Student: The target is a bacterial DUF4911 domain-containing protein: MYYLFYKVHNKDIAMIKFLIEAYENMMDISTIDRNLPKIQISCAKDYLDDCKAIIADLQTRFEMIKLDEPHDRSQGNY

The starting nanobody, numbered sequentially along its chain, is: QVQLQESGGGLVQPGGSLRLSCSASGSSISNYIMGWYRQALGKQRELVANIFTRGKTVYIDSVKGRFTISRDNAKNMVYLQMNSLKPEDTAVYFCNALALDSGYGGTPLNYWGQGTQVTVSS

Predicted complex (target, then binder):
Amino acid sequence: MYYLFYKVHNKDIAMIKFLIEAYENMMDISTIDRNLPKIQISCAKDYLDDCKAIIADLQTRFEMIKLDEPHDRSQGNY
Amino acid sequence: QVQLQESGGGLVQPGGSLRLSCSASGSSISNYIMGWYRQALGKQRELVANIFTRGKTVYIDSVKGRFTISRDNAKNMVYLQMNSLKPEDTAVYFCNALALDSGYGGTPLNYWGQGTQVTVSS
Repeated sequence: MYYLFYKVHNKDIAMIKFLIEAYENMMDISTIDRNLPKIQISCAKDYLDDCKAIIADLQTRFEMIKLDEPHDRSQGNY
Repeated sequence: QVQLQESGGGLVQPGGSLRLSCSASGSSISNYIMGWYRQALGKQRELVANIFTRGKTVYIDSVKGRFTISRDNAKNMVYLQMNSLKPEDTAVYFCNALALDSGYGGTPLNYWGQGTQVTVSS
């Protein structure tokens, strides 16, 4: 599992979650800090490049600022 | 740059079947997420199915068990087999190719076909 972290706007969380959840078994999403807010997107290992493409396409519609998570052992922190 | 051309749309009765084809040119589709989207009159374009670079497929709930997406990378083709068609499947169907540009910035590469009309009516 690879983990990616983004700062987003509160008004967008519901729609971003809805769109990401269409990719069940590939991607998952969690709100991990409601005050920032910060979301975590998990990606299946064999599909990291595909998941990044989906996220990049979402970034054309929503402001999603990539965050670094210093303590994640996966390759998907960035 | 990928250019996409859909074919196989038409008029069909409820319960019927259609097979949509998407011919890609300009570049190999092997590194693209390929997809079918549809847009009914007066509605926003919605995902129907994706097929990922390694062959995993994703479908929206309303088409699961009825539609099958497939790809033939050697022929640069993507297909949508549509069975048990219902009037609510009436829409323009678009082929889509999505990838990251490996160049500077990681910009999404997102290409669309012109669309093919599918009409399911008595």

Tutor: Every structure and change in binding discussed here comes from computation, not measurement.

Student: The first mutant is Ile33→Tyr + Pro108→Gly. The binder's Ile33, in CDR1, rests on the target's Asp50 and Ile54, and Pro108, in CDR3, on its Ala56 and Asp57. True or false: relative to the starting design, this is predicted to favor binding.

Tutor: False; it is predicted to disfavor binding greatly. No reliable bound structure emerges. Tyrosine may be too bulky against the target's helix, or glycine may loosen CDR3.

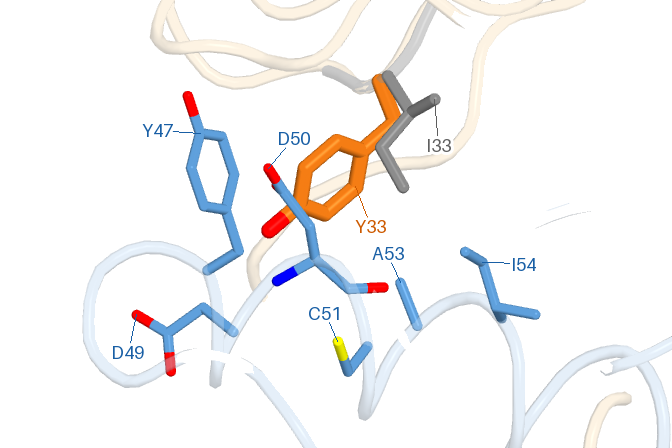
Ile33→Tyr, overlaid on the earlier pose near the target's Asp50 and Ile54, with the old side chain gray, the new one orange and target residues blue. Throughout, dashed lines are the polar contacts of just the one model drawn; the text goes by what most predictions agree on, which may be fewer bonds.

Student: In CDR2, Phe52 nestles among the target's Tyr23, Met26, Tyr47, Asp50 and Ile54, while Val58 meets Tyr23. Up, down or flat: predicted binding after Phe52→Tyr + Val58→Tyr?

Tutor: Far down, and the binder's placement becomes uncertain. Phe52 occupies a largely hydrophobic patch where an added hydroxyl may lack room or a partner, though a ring at 58 could also crowd the interface.

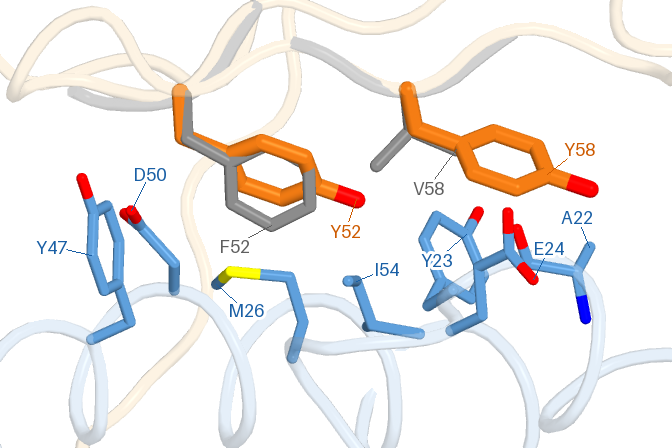
Phe52→Tyr + Val58→Tyr, overlaid on the earlier pose by the target's Tyr23, Met26 and Tyr47.

Student: Does Phe52→Tyr + Leu100→Trp improve predicted recognition of the target? Phe52 fills that patch, and CDR3's Leu100 lies against the target's Lys52 and Ala53.

Tutor: No, predicted recognition worsens sharply, with no dependable pose. Tyr52 is common to this mutant and the previous one, which makes it suspect, but tryptophan could itself be too large at 100.

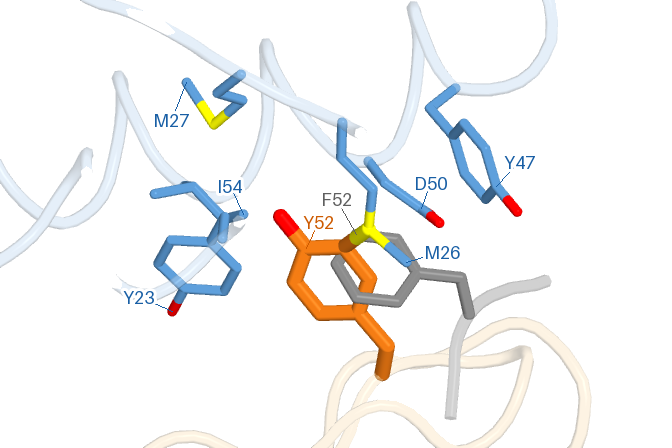
Phe52→Tyr among the target's Tyr23, Met26, Tyr47 and Ile54.

Student: CDR2's Arg54 touches the target's Asp46 and Tyr47 and hydrogen-bonds to the Asp46 backbone; Leu100 covers the target's Lys52 and Ala53. Is Arg54→Trp + Leu100→Val expected to be affinity-enhancing, affinity-reducing or affinity-neutral?

Tutor: Strongly affinity-reducing, by prediction, and no credible complex forms. Tryptophan removes a positive charge beside an acidic residue, and valine shortens the reach of position 100. Either could matter.

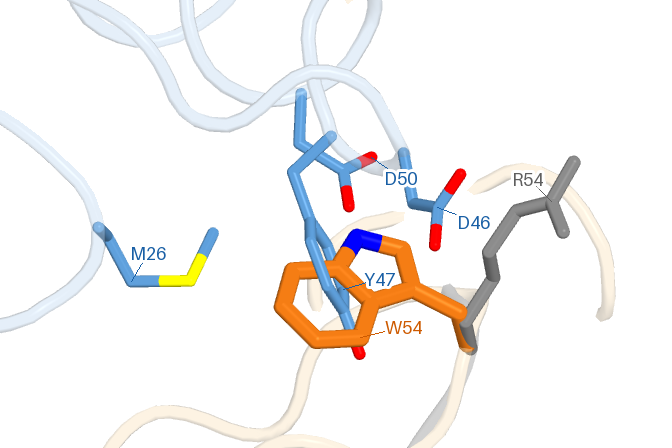
Arg54→Trp, overlaid on the earlier pose beside the target's Asp46 and Tyr47.

Student: Is the binder predicted to bind better or worse after Gly55→Pro + Pro108→Phe? CDR2's Gly55 only grazes the target's Tyr47, and Pro108 sits against its Ala56 and Asp57.

Tutor: Much worse, the prediction suggests, with the docking left unresolved. Glycine permits backbone angles that proline cannot adopt, so CDR2 may be distorted; phenylalanine may also fit poorly against the helix.

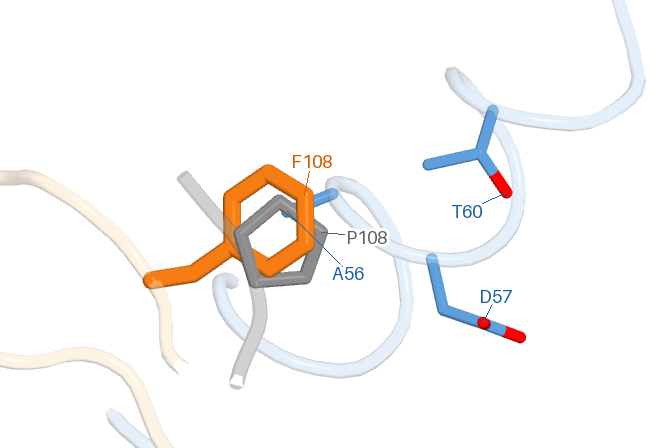
Pro108→Phe near the target's Ala56, Asp57 and Thr60.

Student: Ile33 contacts the target's Asp50 and Ile54, and CDR2's Asn50 hydrogen-bonds to the target's Tyr23. Does Ile33→Val + Asn50→Ser outperform the incumbent, still our starting design?

Tutor: Yes, it is predicted to outperform and becomes the incumbent. Val33 keeps only the Asp50 contact, and Ser50 just brushes Tyr23. The binder's framework Leu47 now meets Tyr23, while its Lys56 leaves the target's Asn25. Smaller side chains may let the surfaces settle differently, but neither replacement can take sole credit.

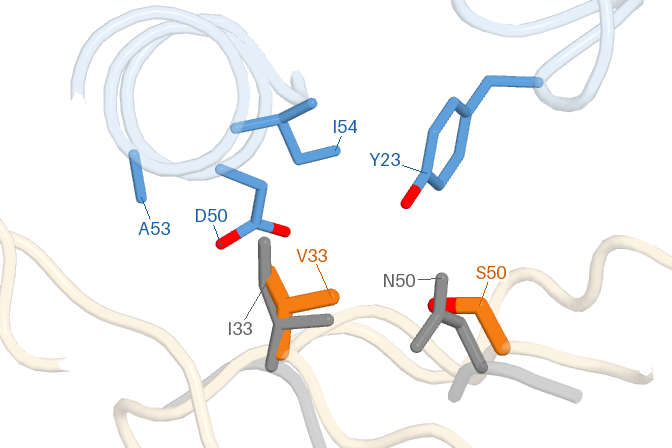
Ile33→Val + Asn50→Ser with the target's Tyr23, Asp50 and Ile54.

Student: In this incumbent, Arg54 forms a salt bridge with the target's Asp46 and touches its Tyr47, while Pro108 rests on its Ala56. True or false: Arg54→Lys + Pro108→Gly is expected to favor binding.

Tutor: True, by prediction, and both are carried forward. Lys54 stays against Tyr47 and hydrogen-bonds to the Asp46 backbone in place of the salt bridge; Gly108 hardly reaches Ala56. These contacts don't explain the gain, although lysine preserves the positive charge. Since Gly108 is tolerated here, Tyr33 looks the likelier problem in the first mutant.

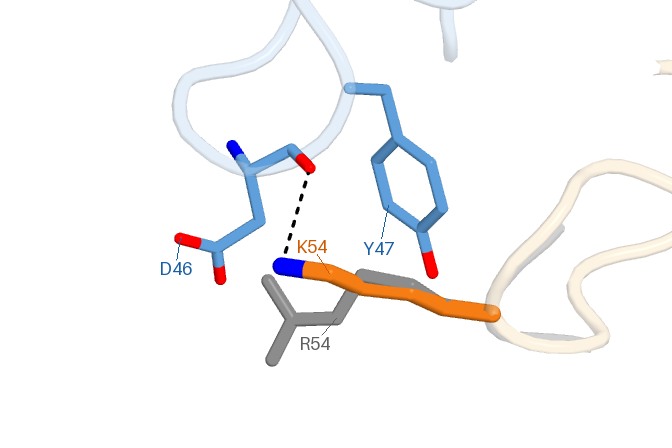
Arg54→Lys beside the target's Asp46 and Tyr47.

Student: CDR2's Tyr59 has no consistent target contact, and CDR3's Leu98 leans on the target's Ile54 and Asp57. Is predicted binding up, down or flat after Tyr59→Arg + Leu98→Ile?

Tutor: Steeply down. Arg59 makes no lasting contact either. Ile98 keeps Asp57 but trades Ile54 for Ala53, and the binder's Leu100 loses the target's Lys52 and Ala53. Branching nearer the backbone may shift CDR3 on the helix, though an indirect effect of Arg59 remains possible.

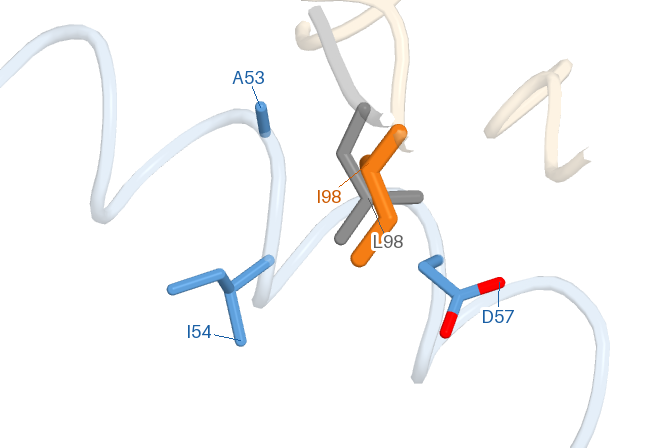
Leu98→Ile against the target's Ala53, Ile54 and Asp57.

Student: Does Lys54→Tyr + Val58→Tyr confer improved recognition in the model? Lys54 has its hydrogen bond to the target's Asp46 backbone and its Tyr47 contact, and Val58 touches the target's Tyr23.

Tutor: No, recognition is predicted to worsen greatly, and no pose can be trusted. Both replacements echo earlier losses: an aromatic ring instead of the positive charge at 54, and tyrosine at 58. Their effects cannot be separated.

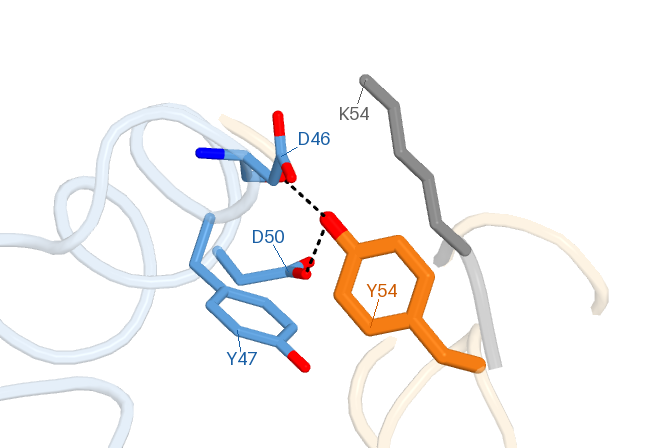
Lys54→Tyr near the target's Asp46, Tyr47 and Asp50.

Student: Phe52 still fills the patch around the target's Tyr23, Met26 and Tyr47, with Val58 alongside on Tyr23. How would you categorise Phe52→Thr + Val58→Pro?

Tutor: As heavily affinity-reducing in the model, which finds no convincing binding mode. Threonine probably leaves much of the ring's space empty, and proline removes a backbone NH that may support the strand following the CDR2 turn.

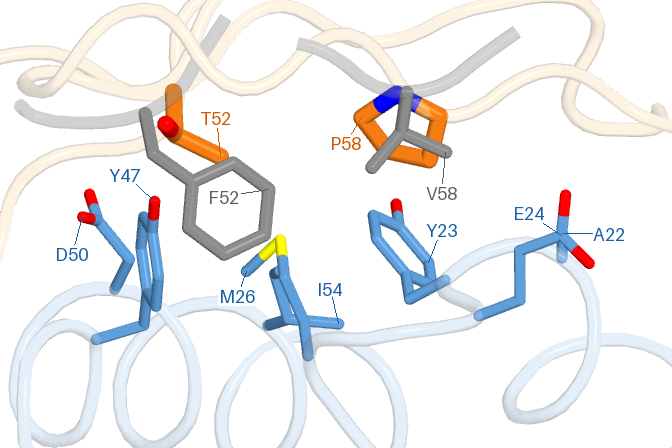
Phe52→Thr + Val58→Pro with the target's Tyr23, Met26, Tyr47 and Ile54.

Student: Neither Asn31 in CDR1 nor Gly105 in CDR3 touches the target consistently. Would computed binding be better or worse after Asn31→Gly + Gly105→Pro?

Tutor: Better, the prediction says, so this is the new incumbent. Neither new residue makes a stable contact, so contacts offer no explanation. Proline might stiffen CDR3 in a useful shape, or glycine might relax CDR1, but that is conjecture.

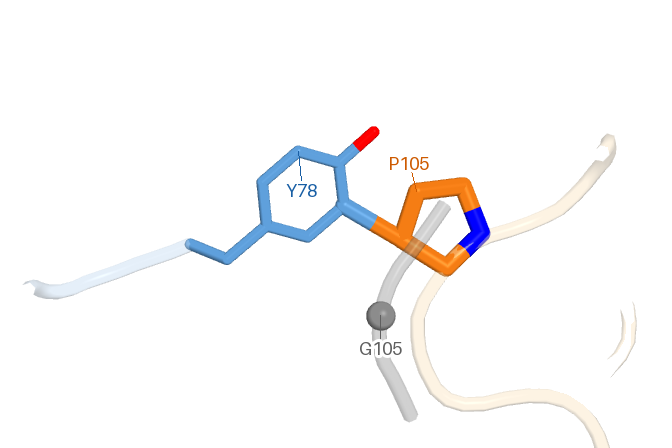
Gly105→Pro, shown with the target's Tyr78.

Student: CDR2's Lys56 lies across the target's Met26 and Tyr47, and CDR3's Thr107 skims its Ala56. Does Lys56→Asp + Thr107→Val outperform the incumbent?

Tutor: Yes, in predicted binding it does, and both replacements stay. Asp56 retains those contacts and adds hydrogen bonding to Tyr47 through both backbone and side chain. Val107 still only skims Ala56. The new bonds plausibly explain the gain, though Asp56 is not tested alone.

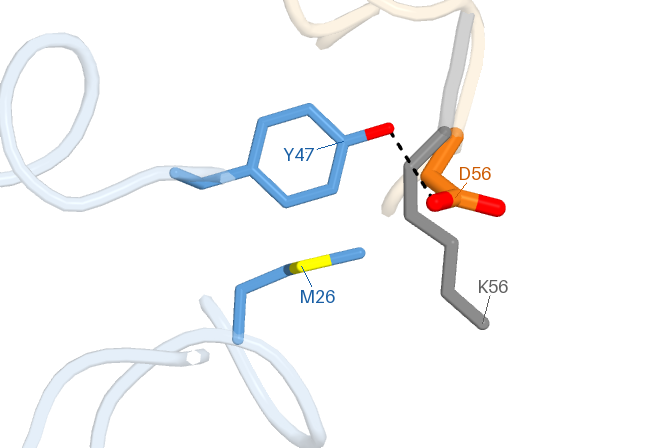
Lys56→Asp beside the target's Met26 and Tyr47.

Student: Val58 now touches the target's Tyr23 and Met26, and Leu98 its Ile54 and Asp57. True or false: Val58→Pro + Leu98→Ala is predicted to favor binding.

Tutor: False; it is expected to disfavor binding severely. Pro58 keeps only Tyr23, and Ala98 reaches only the target's Ala53. The binder's Asp56 loses its backbone hydrogen bond to the target's Tyr47, and its Asn110 goes from hydrogen-bonding with Asp57 to simply touching it. A new contact from the binder's Gln44 to the target's Met15 apparently cannot offset the loosening of both loops.

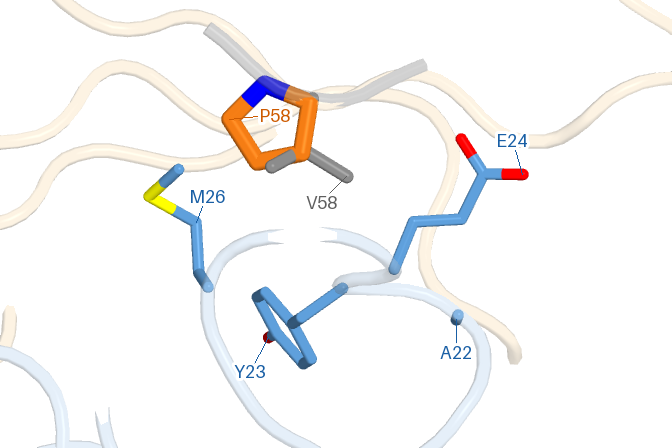
Val58→Pro near the target's Tyr23 and Met26.

Student: With Phe52 in its hydrophobic patch and Leu98 on the target's Ile54 and Asp57, does Phe52→His + Leu98→Arg send modelled binding up, down or leave it flat?

Tutor: Predicted binding goes far down, without a well-defined complex. Arginine could in principle pair with Asp57, but both replacements put polar groups where hydrophobic side chains cover the target's Ile54, which may be costly.

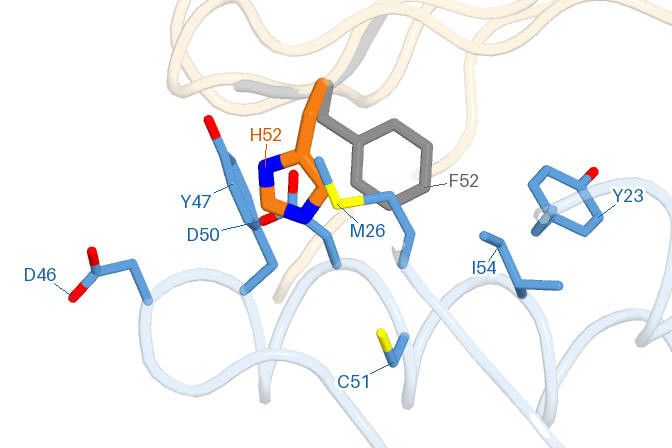
Phe52→His, overlaid on the earlier pose among the target's Tyr23, Met26, Tyr47 and Ile54.

Student: In this incumbent, Lys54 rests on the target's Tyr47, and Gly108 makes glancing contact with its Ala56. Is Lys54→Asn + Gly108→Asn expected to improve recognition?

Tutor: No, modelled recognition is far worse. Asn108 sits more fully on Ala56, but Asn54 scarcely reaches Tyr47. The binder's Asp56 loses the target's Met26 and its backbone hydrogen bond to Tyr47, and Leu100 loses the target's Asp49. Lysine's length and charge may help seat CDR2, or Asn108 may displace CDR3.

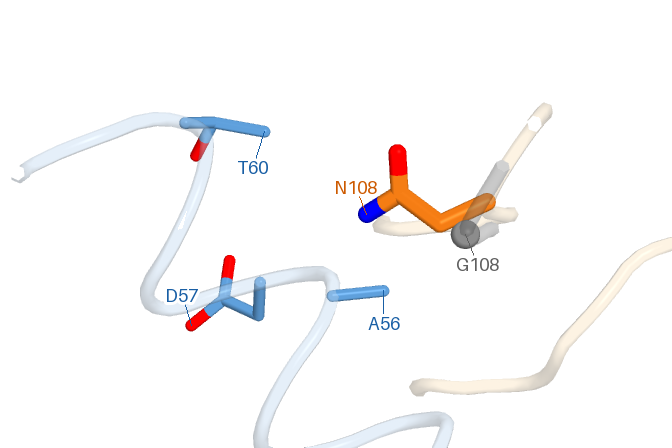
Gly108→Asn near the target's Ala56, Asp57 and Thr60.

Student: Val33 touches the target's Asp50, and the binder's Asp56 contacts the target's Met26 and hydrogen-bonds to its Tyr47. Which predicted affinity category fits Val33→Pro + Asp56→Lys?

Tutor: Affinity-reducing, by a wide predicted margin, with no secure placement. Restoring lysine gives up aspartate's hydrogen bonding, but earlier incumbents dock with Lys56. That points to Pro33, which may distort the backbone at the end of CDR1.

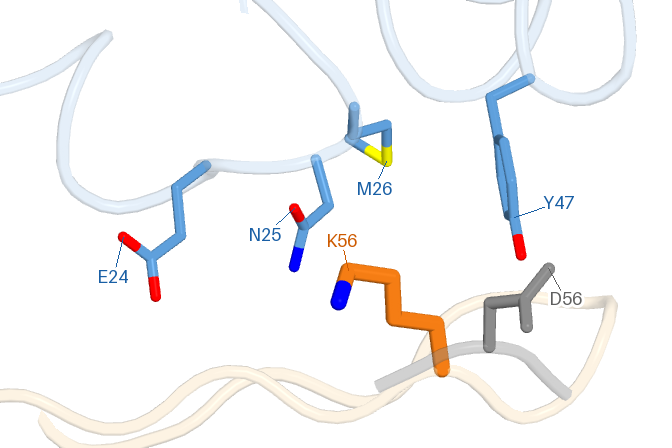
Asp56→Lys near the target's Met26 and Tyr47.

Student: Phe52 sits in its usual patch, and Lys54 shares the target's Tyr47 with it. Better or worse after Phe52→Tyr + Lys54→Asn?

Tutor: Much worse, apparently: the prediction yields no reliable complex. The other Asn54 mutant still docks, whereas no Tyr52 mutant does, suggesting that the hydroxyl is poorly accommodated.

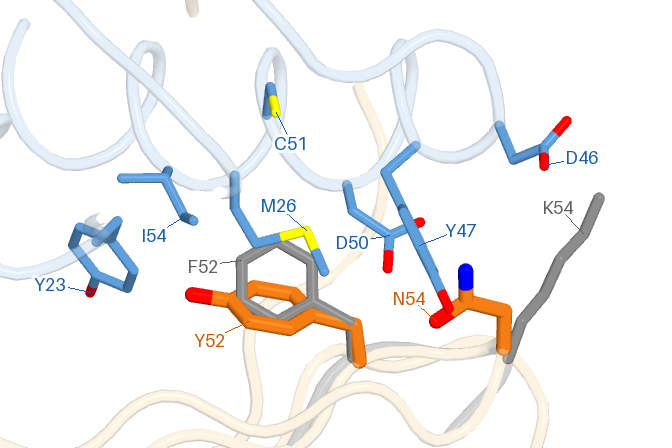
Phe52→Tyr + Lys54→Asn, overlaid on the earlier pose around the target's Tyr23, Asp46 and Tyr47.

Student: Which design is best overall?

Tutor: The incumbent, carrying Asn31→Gly + Ile33→Val + Asn50→Ser + Arg54→Lys + Lys56→Asp + Gly105→Pro + Thr107→Val + Pro108→Gly. It is predicted to bind far better than the start, with a confidently modelled interface. Its sequence is: QVQLQESGGGLVQPGGSLRLSCSASGSSISGYVMGWYRQALGKQRELVASIFTKGDTVYIDSVKGRFTISRDNAKNMVYLQMNSLKPEDTAVYFCNALALDSGYPGVGLNYWGQGTQVTVSS

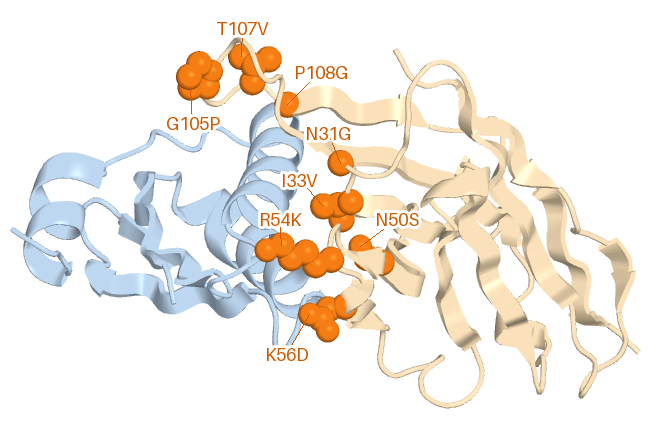
The whole final complex, target pale blue and binder pale orange, with side chains that differ from the start as orange spheres.

Student: What does this target want from a binder?

Tutor: The predictions favor a CDR2 built around Phe52, set among the target's Tyr23, Met26, Tyr47, Asp50 and Ile54. Beside it, Thr53 hydrogen-bonds to the target's Asp50, Asp56 hydrogen-bonds to Tyr47, and a compact Val58 covers Tyr23 and Met26. Position 54 does best with a long, positive side chain, and positions 33 and 50 with the small pair valine and serine.

In CDR3, they favor leucines at 98 and 100 along the target's helix from Asp49 to Asp57, with Asn110 hydrogen-bonding to Asp57. From the framework, Tyr37 hydrogen-bonds to the target's Tyr23, Leu47 rests on its Ala22 and Tyr23, and Lys64 forms a salt bridge with its Glu24, although the binder's Asp61 puts a like charge nearby.

They disfavor replacing Phe52 or either CDR3 leucine, adding aromatic bulk at 33, 54, 58 or 108, and placing proline at 33, 55 or 58. Because every replacement comes with a partner, these are inferences, firmest where the same pattern recurs.